Changing an antibody Fv against a LytTR family regulator

The target was a LytTR family transcriptional regulator from Bacteroidota, possibly a single domain of it.

Target sequence: MKVFEDDILYIESLKDYVRIHTSKRIFVTKFQIGEIEKILTQEDFIRIHKSYIVNSNMITSYNAQEIEIDDISLPLGRSYKIIVERKLKG

Starting Fv, numbered sequentially along each chain: VH: QVQLQQSGPELVRPGVSVKISCKGSGHTFTDINMHWVRQSHVKSLEWIGVIIPSNDRTNYNQRFKGKATMTVDKSSSTAYLELARLTSEDSAIYYCSRGDSYYDSALAYWGQGTTLTVSS VL: DIMLTQSPLSLPVSLGDQASISCRSSQGLQQLLGITYLEWYLQKPGQSPKLLIYKVSDRYSGVPDRFSGSGSGTDFILKISRVEAEDLGVYYCFQALNDPDTFGGGTKLEIK

Co-folded model of the target and the binder:
């Protein structure tokens, strides 16, 4: 059974559920973002914030505070900055 | 409460275009997809496509590529469906529909429908 | 394209009967995170479709518990344990995730 990981742009946590933003549409499911982080099989997915996982292949730009996918800016969490910097540069 | 208000019925001649509107209220317009679905006597319910209002990305059912164009105006919370080169086969009721922010893929909210009649 | 074949096409019932409606997909449905996006809608005369069931078996808010969905793979079922007058209309199954999205042909629940 094929999983739609290649179409995923980023995943957003909102209380009891996550929004999975894909190139074709947004899916919503009742899941904890930490559990999704463990389920995702590709190393390209990076937790950047307590509320966000991004597909690094889809990043268009980033700075010390934000990661941009297309025209959407997502916050880079303070405790995630070092880990994210290493993954994006390495 | 989420409401989707569509533009009124259209009676048109073959060969022209029509643009149907769908104005959302009662929820944040950009949080979730907007879908378009048509219903005819012959084929019943057909999914036309989906647009993501936050980034304008679209995914069309291949059967409607070249026929349908979906757009949004975020400032007015309005989605549009334009249908080109109309024929009698395009006569149908056209619905906009969207999910709840908690029930994404499920089409929880539907417009009242816009009846399109293409007279031959 | 995924074809969803519903049976029966028409289901005459008496009020209080149990009803079952079948939806068979032409191939197995894709999943996202183990979730099958198979839904059921009811369209009453003169109205837009209304969501009943999503993710195969989850009832949408406000849907009575007499409605239940089940199934896997290619075979899905909607059951109504005690049909009431407000349940009459046409039922559609619907699948997402397998592009393009598709509806079943409908099952009309009507009084004998």
């Amino acid at each position: 059974m094929k999983v739609f990981e290649d179409d995923i742009l980023y995943i957003e946590s909102l209380k009891d559920y996550v929004r999975i933003h894909t190139s074709k549409r947004i899916f919503v499911t009742k899941f904890q973002i930490g559990e999704i982080e463990k389920i995702l099989t590709q190393e390209d997915f990076i937790r950047i914030h307590k509320s966000y996982i991004v597909n690094s292949n889809m990043i268009t730009s980033y700075n010390a505070q934000e990661i941009e996918i297309d025209d959407i800016s997502l916050p880079l969490g303070r405790s995630y900055k070092i880990i994210v910097e290493r993954k994006l540069k390495g | 409460q989420v409401q989707l208000q569509q533009s009124g019925p259209e009676l048109v001649r073959p060969g022209v275009s029509v643009k149907i509107s769908c104005k959302g209220s009662g929820h944040t317009f950009t949080d979730i997809n907007m879908h378009w679905v048509r219903q005819s006597h012959v084929k019943s319910l057909e999914w036309i496509g989906v647009i993501i209002p936050s980034n304008d990305r679209t995914n069309y059912n291949q059967r409607f590529k070249g026929k349908a164009t979906m757009t949004v105006d975020k400032s007015s919370s309005t989605a549009y469906l334009e249908l080109a080169r109309l024929t009698s086969e395009d006569s149908a009721i056209y619905y906009c529909s969207r999910g709840d922010s908690y029930y994404d893929s499920a089409l929880a909210y539907w417009g009242q429908g816009t009846t399109l009649t293409v007279s031959s | 394209d995924i074809m969803l074949t519903q049976s029966p096409l028409s289901l005459p019932v008496s009020l209080g009967d149990q009803a079952s409606i079948s939806c068979r997909s032409s191939q197995g449905l894709q999943q996202l995170l183990g979730i099958t996006y198979l839904e059921w809608y009811l369209q009453k005369p003169g109205q837009s479709p209304k969501l009943l069931i999503y993710k195969v078996s989850d009832r949408y808010s406000g849907v009575p518990d007499r409605f239940s969905g089940s199934g896997s793979g290619t075979d899905f079922i909607l059951k109504i344990s005690r049909v009431e007058a407000e349940d009459l209309g046409v039922y559609y199954c619907f699948q997402a995730l397998n592009d393009p999205d598709t509806f079943g042909g409908g099952t009309k629940l009507e009084i004998k």

All structures and binding outcomes described here were computed, and none was measured experimentally.

The first design, VH S101T/VL A96G, was predicted to strengthen binding. In CDR-H3, Ser101 had only grazed target Tyr17, Arg19 and Val28, whereas Thr101 made a backbone hydrogen bond to Arg19. In CDR-L3, Gly96 turned alanine's faint contact with target Arg25 into another backbone hydrogen bond. VH Asp31 also traded its packing and salt bridge with Arg19 for a backbone hydrogen bond. The altered side chains may have let the loops settle into better bonding geometry, though neither change could be credited alone. Both were carried into the working design.

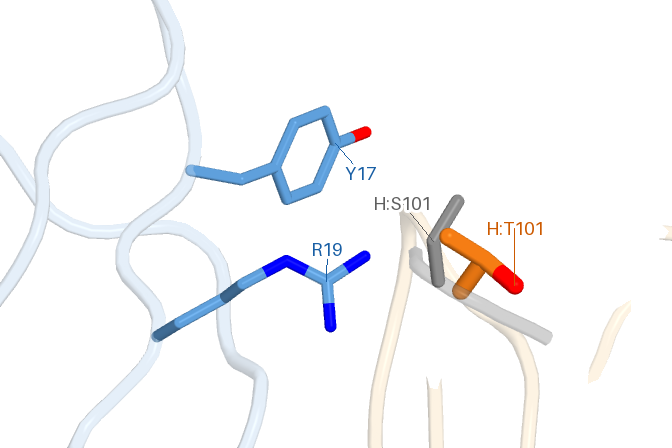
VH S101T is shown with target Tyr17 and Arg19, with the old side chain gray, the new one orange and target residues blue. Dashes in these pictures mark polar contacts in a single prediction; the description keeps to bonds found in a majority of the models.

With VH Y102R, predicted affinity decreased. This CDR-H3 tyrosine had brushed target Tyr17, Arg19 and Val28, while arginine found no lasting contact. Nearby, VH Ser105 lost its packing and main-chain hydrogen bond with Val28. Even a lightly engaged ring may help position its loop. The working design kept Tyr102.

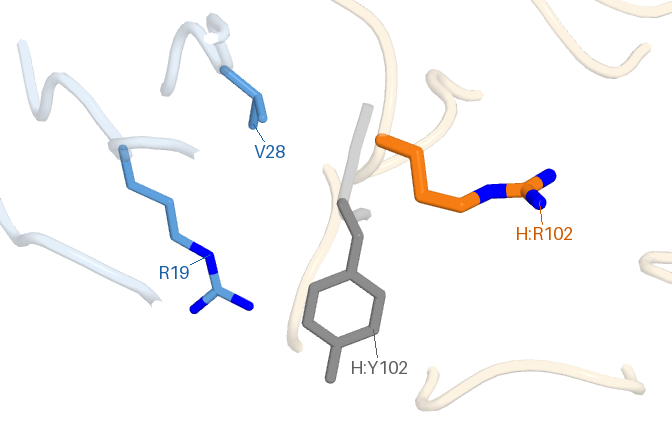
VH Y102R is shown with target Arg19 and Val28.

VL Y37F was superior by the score and joined the working design. Both rings at this CDR-L1 position packed against target Phe27, and the only other difference was that VL Gln31 lost touch with target Met1. The contacts did not explain the gain, but removing a hydroxyl may have lowered the cost of burying the ring against a nonpolar partner.

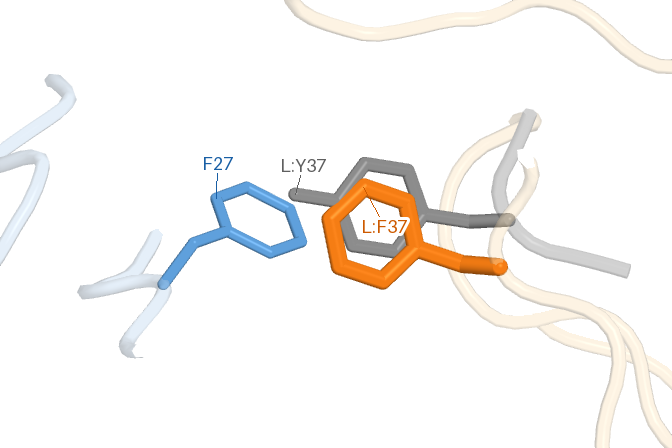
VL Y37F is shown with target Phe27.

VH I32L was expected to hurt and was set aside. In CDR-H1, isoleucine had rested on Ile26 and Val28, which point the same way from one target strand. Leucine held only Val28, and the backbone bonds from VH Asp31 and Thr101 to target Arg19 disappeared. The isomers have the same volume but branch at different carbons, so shape probably mattered.

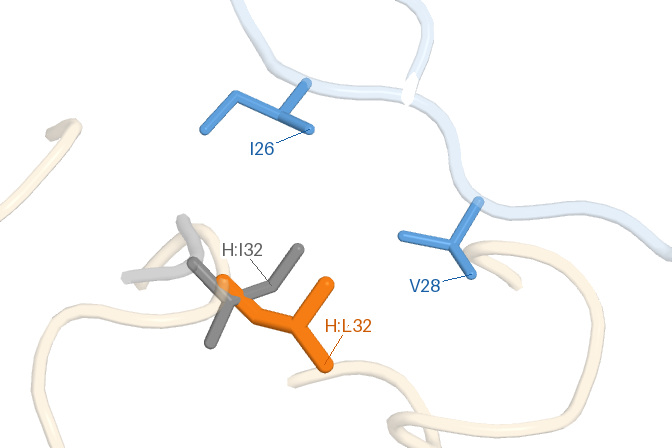
VH I32L is shown with target Ile26 and Val28.

VH Y102V was predicted to weaken binding, so tyrosine stayed. Valine kept glancing contacts with target Tyr17 and Val28 but not with Leu14, which tyrosine had just reached. VH Asp31 exchanged its backbone bond to target Arg19 for a salt bridge. These small differences gave no clear explanation.

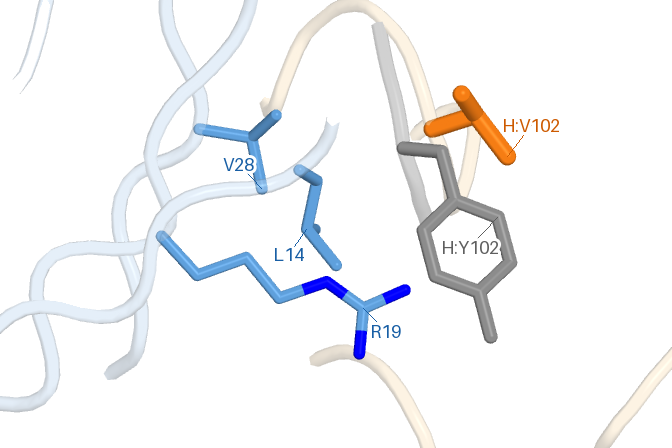
VH Y102V is shown with target Leu14, Arg19 and Val28.

The pair VH N55D/VL L33I was far inferior by the score and was discarded. Position 55 in CDR-H2 had no stable target contact with either side chain. In CDR-L1, Leu33 had packed against target Ile20, Ile36 and Leu40, and isoleucine swapped Leu40 for Phe31. VH Arg57 gave up its salt bridge with target Asp70 and bonded to the backbone of Thr22 and Ser23, while VH Asp31 and Thr101 lost their backbone bonds to target Arg19. The new aspartate may have diverted Arg57, but either change could have been responsible.

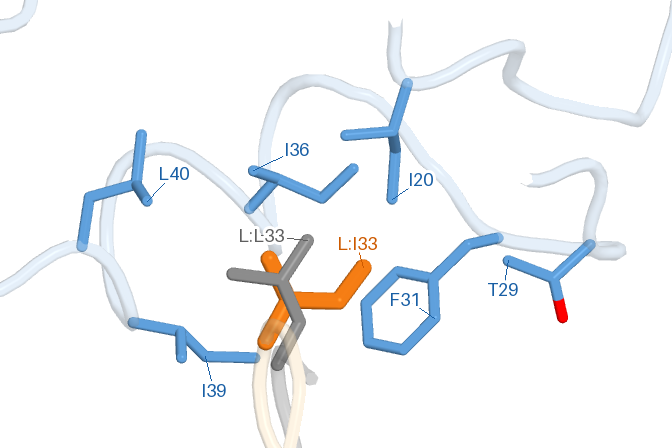
VL L33I is shown with target Ile20, Phe31, Ile36 and Leu40 among its neighbors.

Predicted affinity decreased sharply with VH Y103M/VL D101A, and neither was kept. In CDR-H3, Tyr103 had packed on target Tyr17, which methionine merely skimmed. In CDR-L3, alanine removed the carboxylate that had formed a salt bridge with target Arg25. The design thus lost both an aromatic contact and a charge pair, and their costs could not be separated.

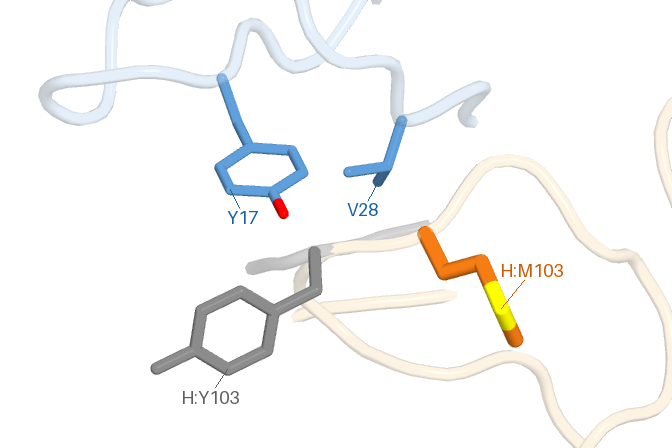
VH Y103M is shown with target Tyr17 and Val28.

VH Y103W left predicted affinity essentially unchanged. Tryptophan packed on target Tyr17 as tyrosine had, with no contacts altered elsewhere. The site seemed to accept a larger aromatic face without rewarding it, and the working design retained tyrosine.

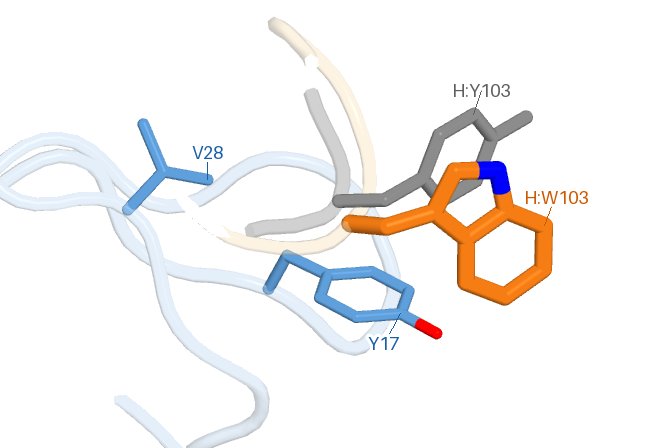
VH Y103W is shown with target Tyr17 and Val28.

VH N33D was expected to hurt greatly and was dropped. This CDR-H1 asparagine had packed on target Arg25 and Ile26 and hydrogen-bonded to the Ile26 backbone. Aspartate preserved the bond but lost the packing, and formed no salt bridge with Arg25. Stripping water from a carboxylate is costly without a paired charge, which may explain why the neutral amide fared better.

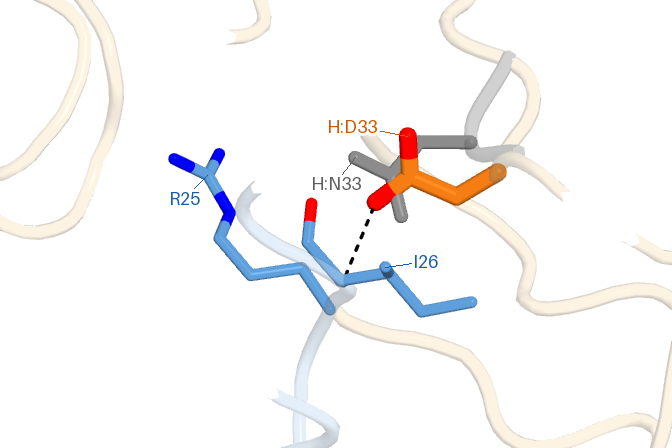
VH N33D is shown with target Arg25 and Ile26.

Combining VH Y102W/VL F37G was predicted to weaken binding substantially. Trp102 was more engaged than tyrosine, packing on target Lys15 and making a backbone hydrogen bond to Tyr17. However, Gly37 had no ring to offer target Phe27, VH Ser105 also lost its packing there, and VH Tyr103 came away from Tyr17. Uncovering Phe27 was a plausible cause, although tryptophan may have contributed. Both changes were abandoned.

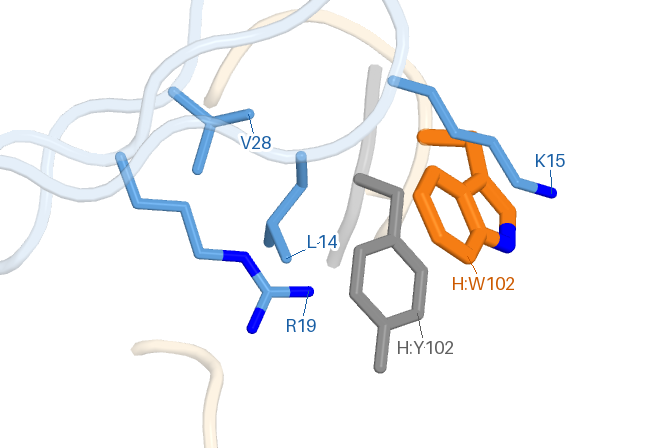
VH Y102W is shown with target Leu14, Lys15, Arg19 and Val28.

VH S105D was far inferior by the score. In CDR-H3, serine had packed on target Phe27 and Val28 and bonded to the Val28 backbone through both its own backbone and its hydroxyl. Aspartate kept the packing but neither bond, and VH Ile32 slipped off target Ile26. A larger, charged group probably fitted poorly against this strand, so serine remained.

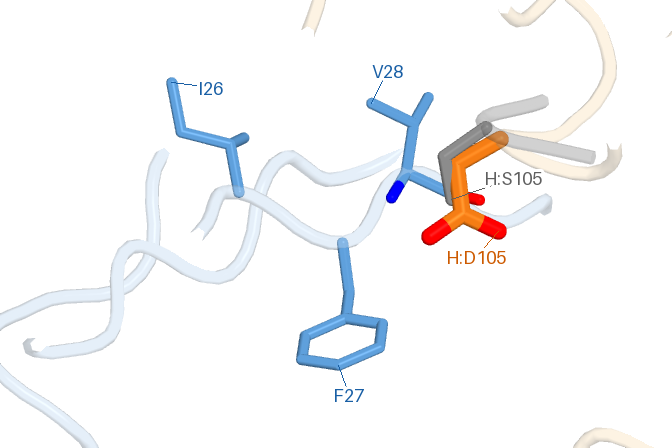
VH S105D is shown with target Ile26, Phe27 and Val28.

Predicted affinity also decreased with VH Y103H, which was not adopted. Histidine only grazed target Tyr17 and Val28, and VH Ser105 lost its Phe27 packing and its main-chain bond with Val28. Given that tryptophan had been tolerated, the smaller, more polar ring probably offered Tyr17 too little surface.

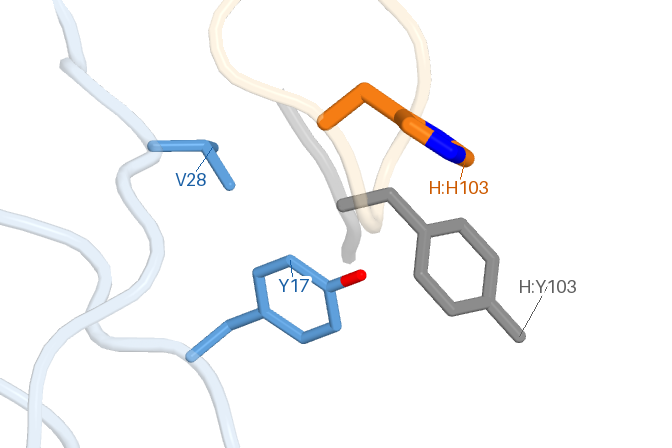
VH Y103H is shown with target Tyr17 and Val28.

VL L33F/L97S was expected to hurt. Phe33 kept leucine's partners and added target Ile11, Phe31 and Ile39. In CDR-L3, however, Leu97 had packed on target Phe4 and Phe27, whereas serine scarcely reached Phe4, and neighboring VL Gly96 lost its bond to target Arg25. Losing this hydrophobic cover may have outweighed any benefit from the ring. The working design kept both leucines.

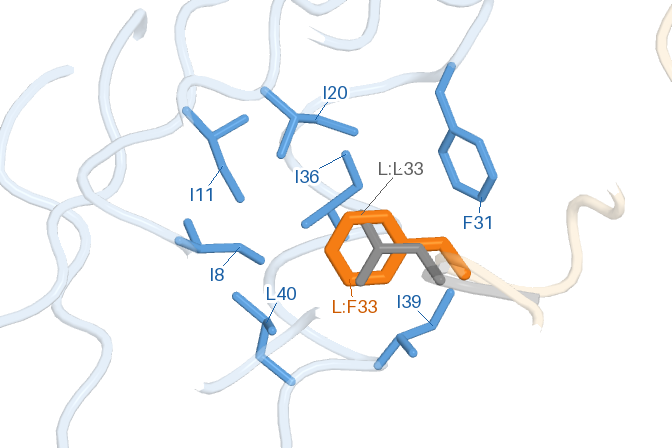
VL L33F is shown with target Ile11, Ile20, Phe31, Ile36, Ile39 and Leu40 among its neighbors.

VH I32V was predicted to weaken binding severely and was rejected. Valine lost the packing on both target Ile26 and Val28, leaving only a faint touch on Arg19, while other contacts held. Valine has isoleucine's branching and leucine its volume, so the position appeared to need both features.

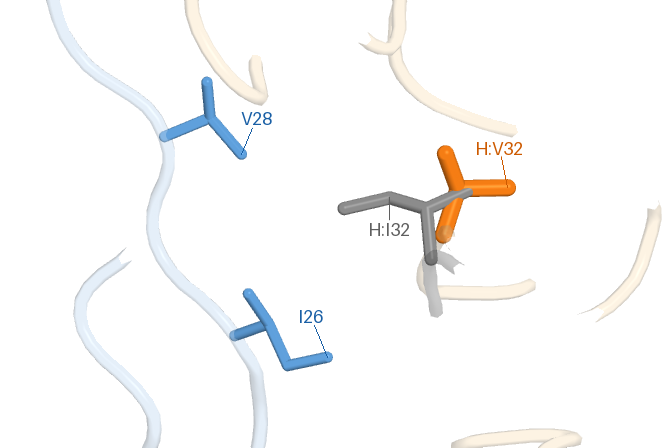
VH I32V is shown with target Ile26 and Val28.

With VH D100S, predicted affinity fell steeply. This CDR-H3 aspartate had only brushed target Val28, and serine made no persistent contact, so direct interactions did not account for the size of the loss. VH Ser105 lost its side-chain bond to Val28, and VH Asp31 its backbone bond to target Arg19. Asp100 may have supported the loop's conformation, and it was retained.

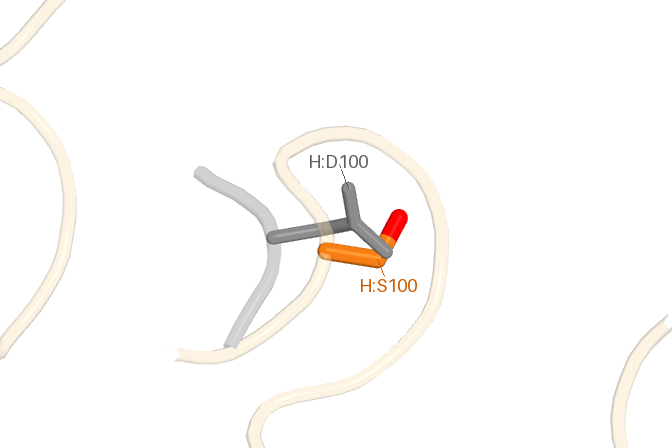
VH D100S is shown with no target residue near enough to draw.

VH I32V/VL L33F was inferior by the score and was not carried forward. Val32 had no stable contact, while Phe33 again added target Ile11, Phe31 and Ile39. The deficit was smaller than with I32V alone, suggesting that Phe33 partly compensated, although it was never tested by itself in the working design.

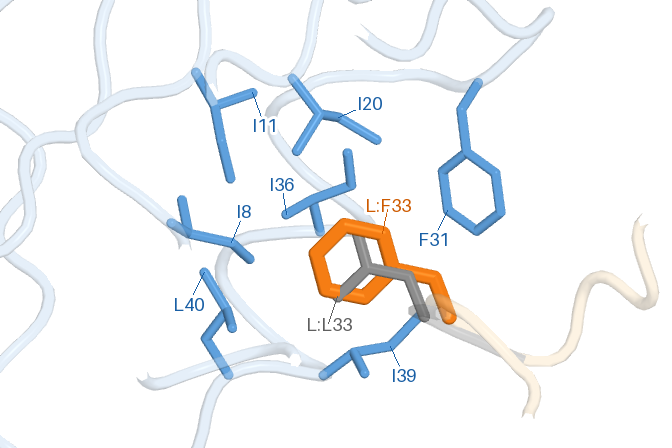
VL L33F is shown with nearby target residues including Ile11, Phe31 and Ile39.

VH N59H/S105D was expected to hurt considerably, and both were discarded. In CDR-H2, Asn59 had packed on target Lys24, and histidine added a hydrogen bond to its backbone and packing on Arg25. Asp105 kept only the main-chain bond with target Val28. The Fv shifted on the target, and VH Ile32 and Asn33 lost their packing on Ile26. Since S105D alone had carried a large penalty, it was the likelier cause.

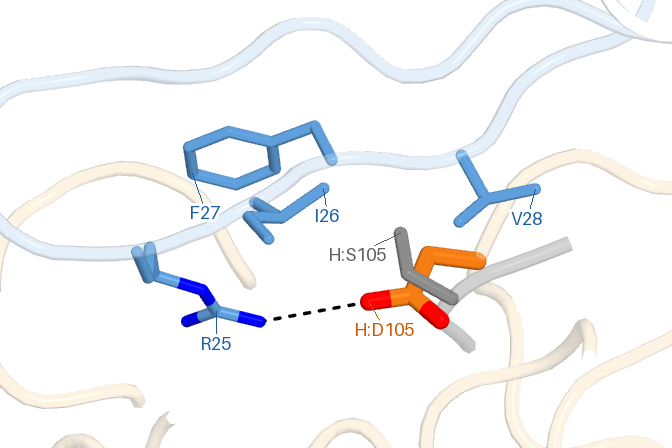
VH S105D is shown with target Arg25, Ile26, Phe27 and Val28.

VH Y103G was predicted to weaken binding and was left out. Without a side chain, the position barely reached target Tyr17 and Val28, and other contacts were unchanged. This supported the inference that a broad ring against Tyr17 was useful in itself.

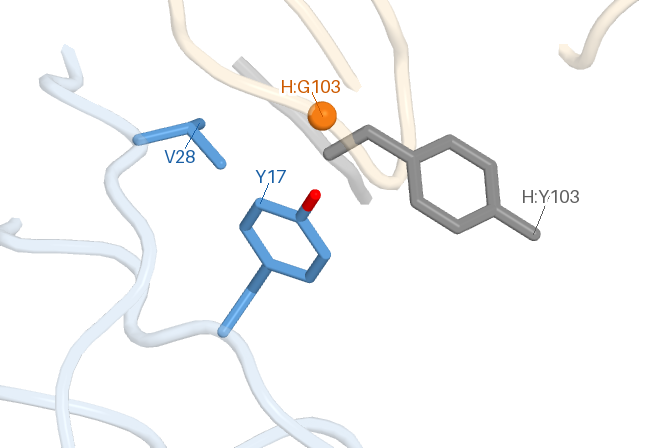
VH Y103G is shown with target Tyr17 and Val28.

The best design overall carried VH S101T and VL A96G/Y37F. It was far superior to the starting Fv by the score, and its interface was predicted with confidence.

Final sequence: VH: QVQLQQSGPELVRPGVSVKISCKGSGHTFTDINMHWVRQSHVKSLEWIGVIIPSNDRTNYNQRFKGKATMTVDKSSSTAYLELARLTSEDSAIYYCSRGDTYYDSALAYWGQGTTLTVSS VL: DIMLTQSPLSLPVSLGDQASISCRSSQGLQQLLGITFLEWYLQKPGQSPKLLIYKVSDRYSGVPDRFSGSGSGTDFILKISRVEAEDLGVYYCFQGLNDPDTFGGGTKLEIK

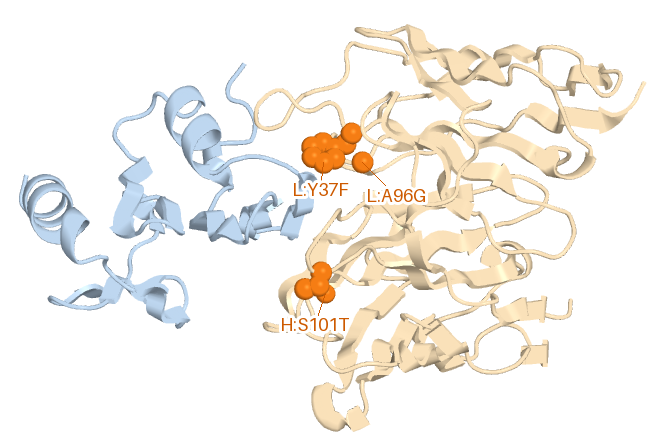
The whole final complex is shown with the target pale blue, the binder pale orange and side chains that differ from the start as orange spheres.

Taken together, the predictions favored a close fit along the target strand from Ile26 to Val28. That meant isoleucine at VH 32, a neutral asparagine at VH 33 and a small hydroxyl-bearing serine at VH 105. Target Phe27 was best served by nonpolar cover from VL Phe37, alongside VL Leu32 and Leu97, while VL Leu33 occupied the hydrophobic patch around target Ile20, Ile36 and Leu40. Target Tyr17 called for tyrosine or tryptophan at VH 103. The favored design also made backbone bonds from VH Thr101 to target Arg19 and from VL Gly96 to target Arg25, and paired VL Asp99, VL Asp101 and VH Arg57 with target Lys24, Arg25 and Asp70, respectively, though those salt bridges were not tested in isolation.

The predictions argued against placing aspartate at VH 33 or 105, reshaping VH Ile32 or shrinking the ring at VH 103. Designs that removed nonpolar cover from target Phe27 also fared poorly, though only paired changes probed this. VH Asp100 and Tyr102 were best left alone despite their slight contacts. The salt bridge from VH Asp31 to target Arg19 was a poor guide, since it returned in many designs predicted to bind more weakly.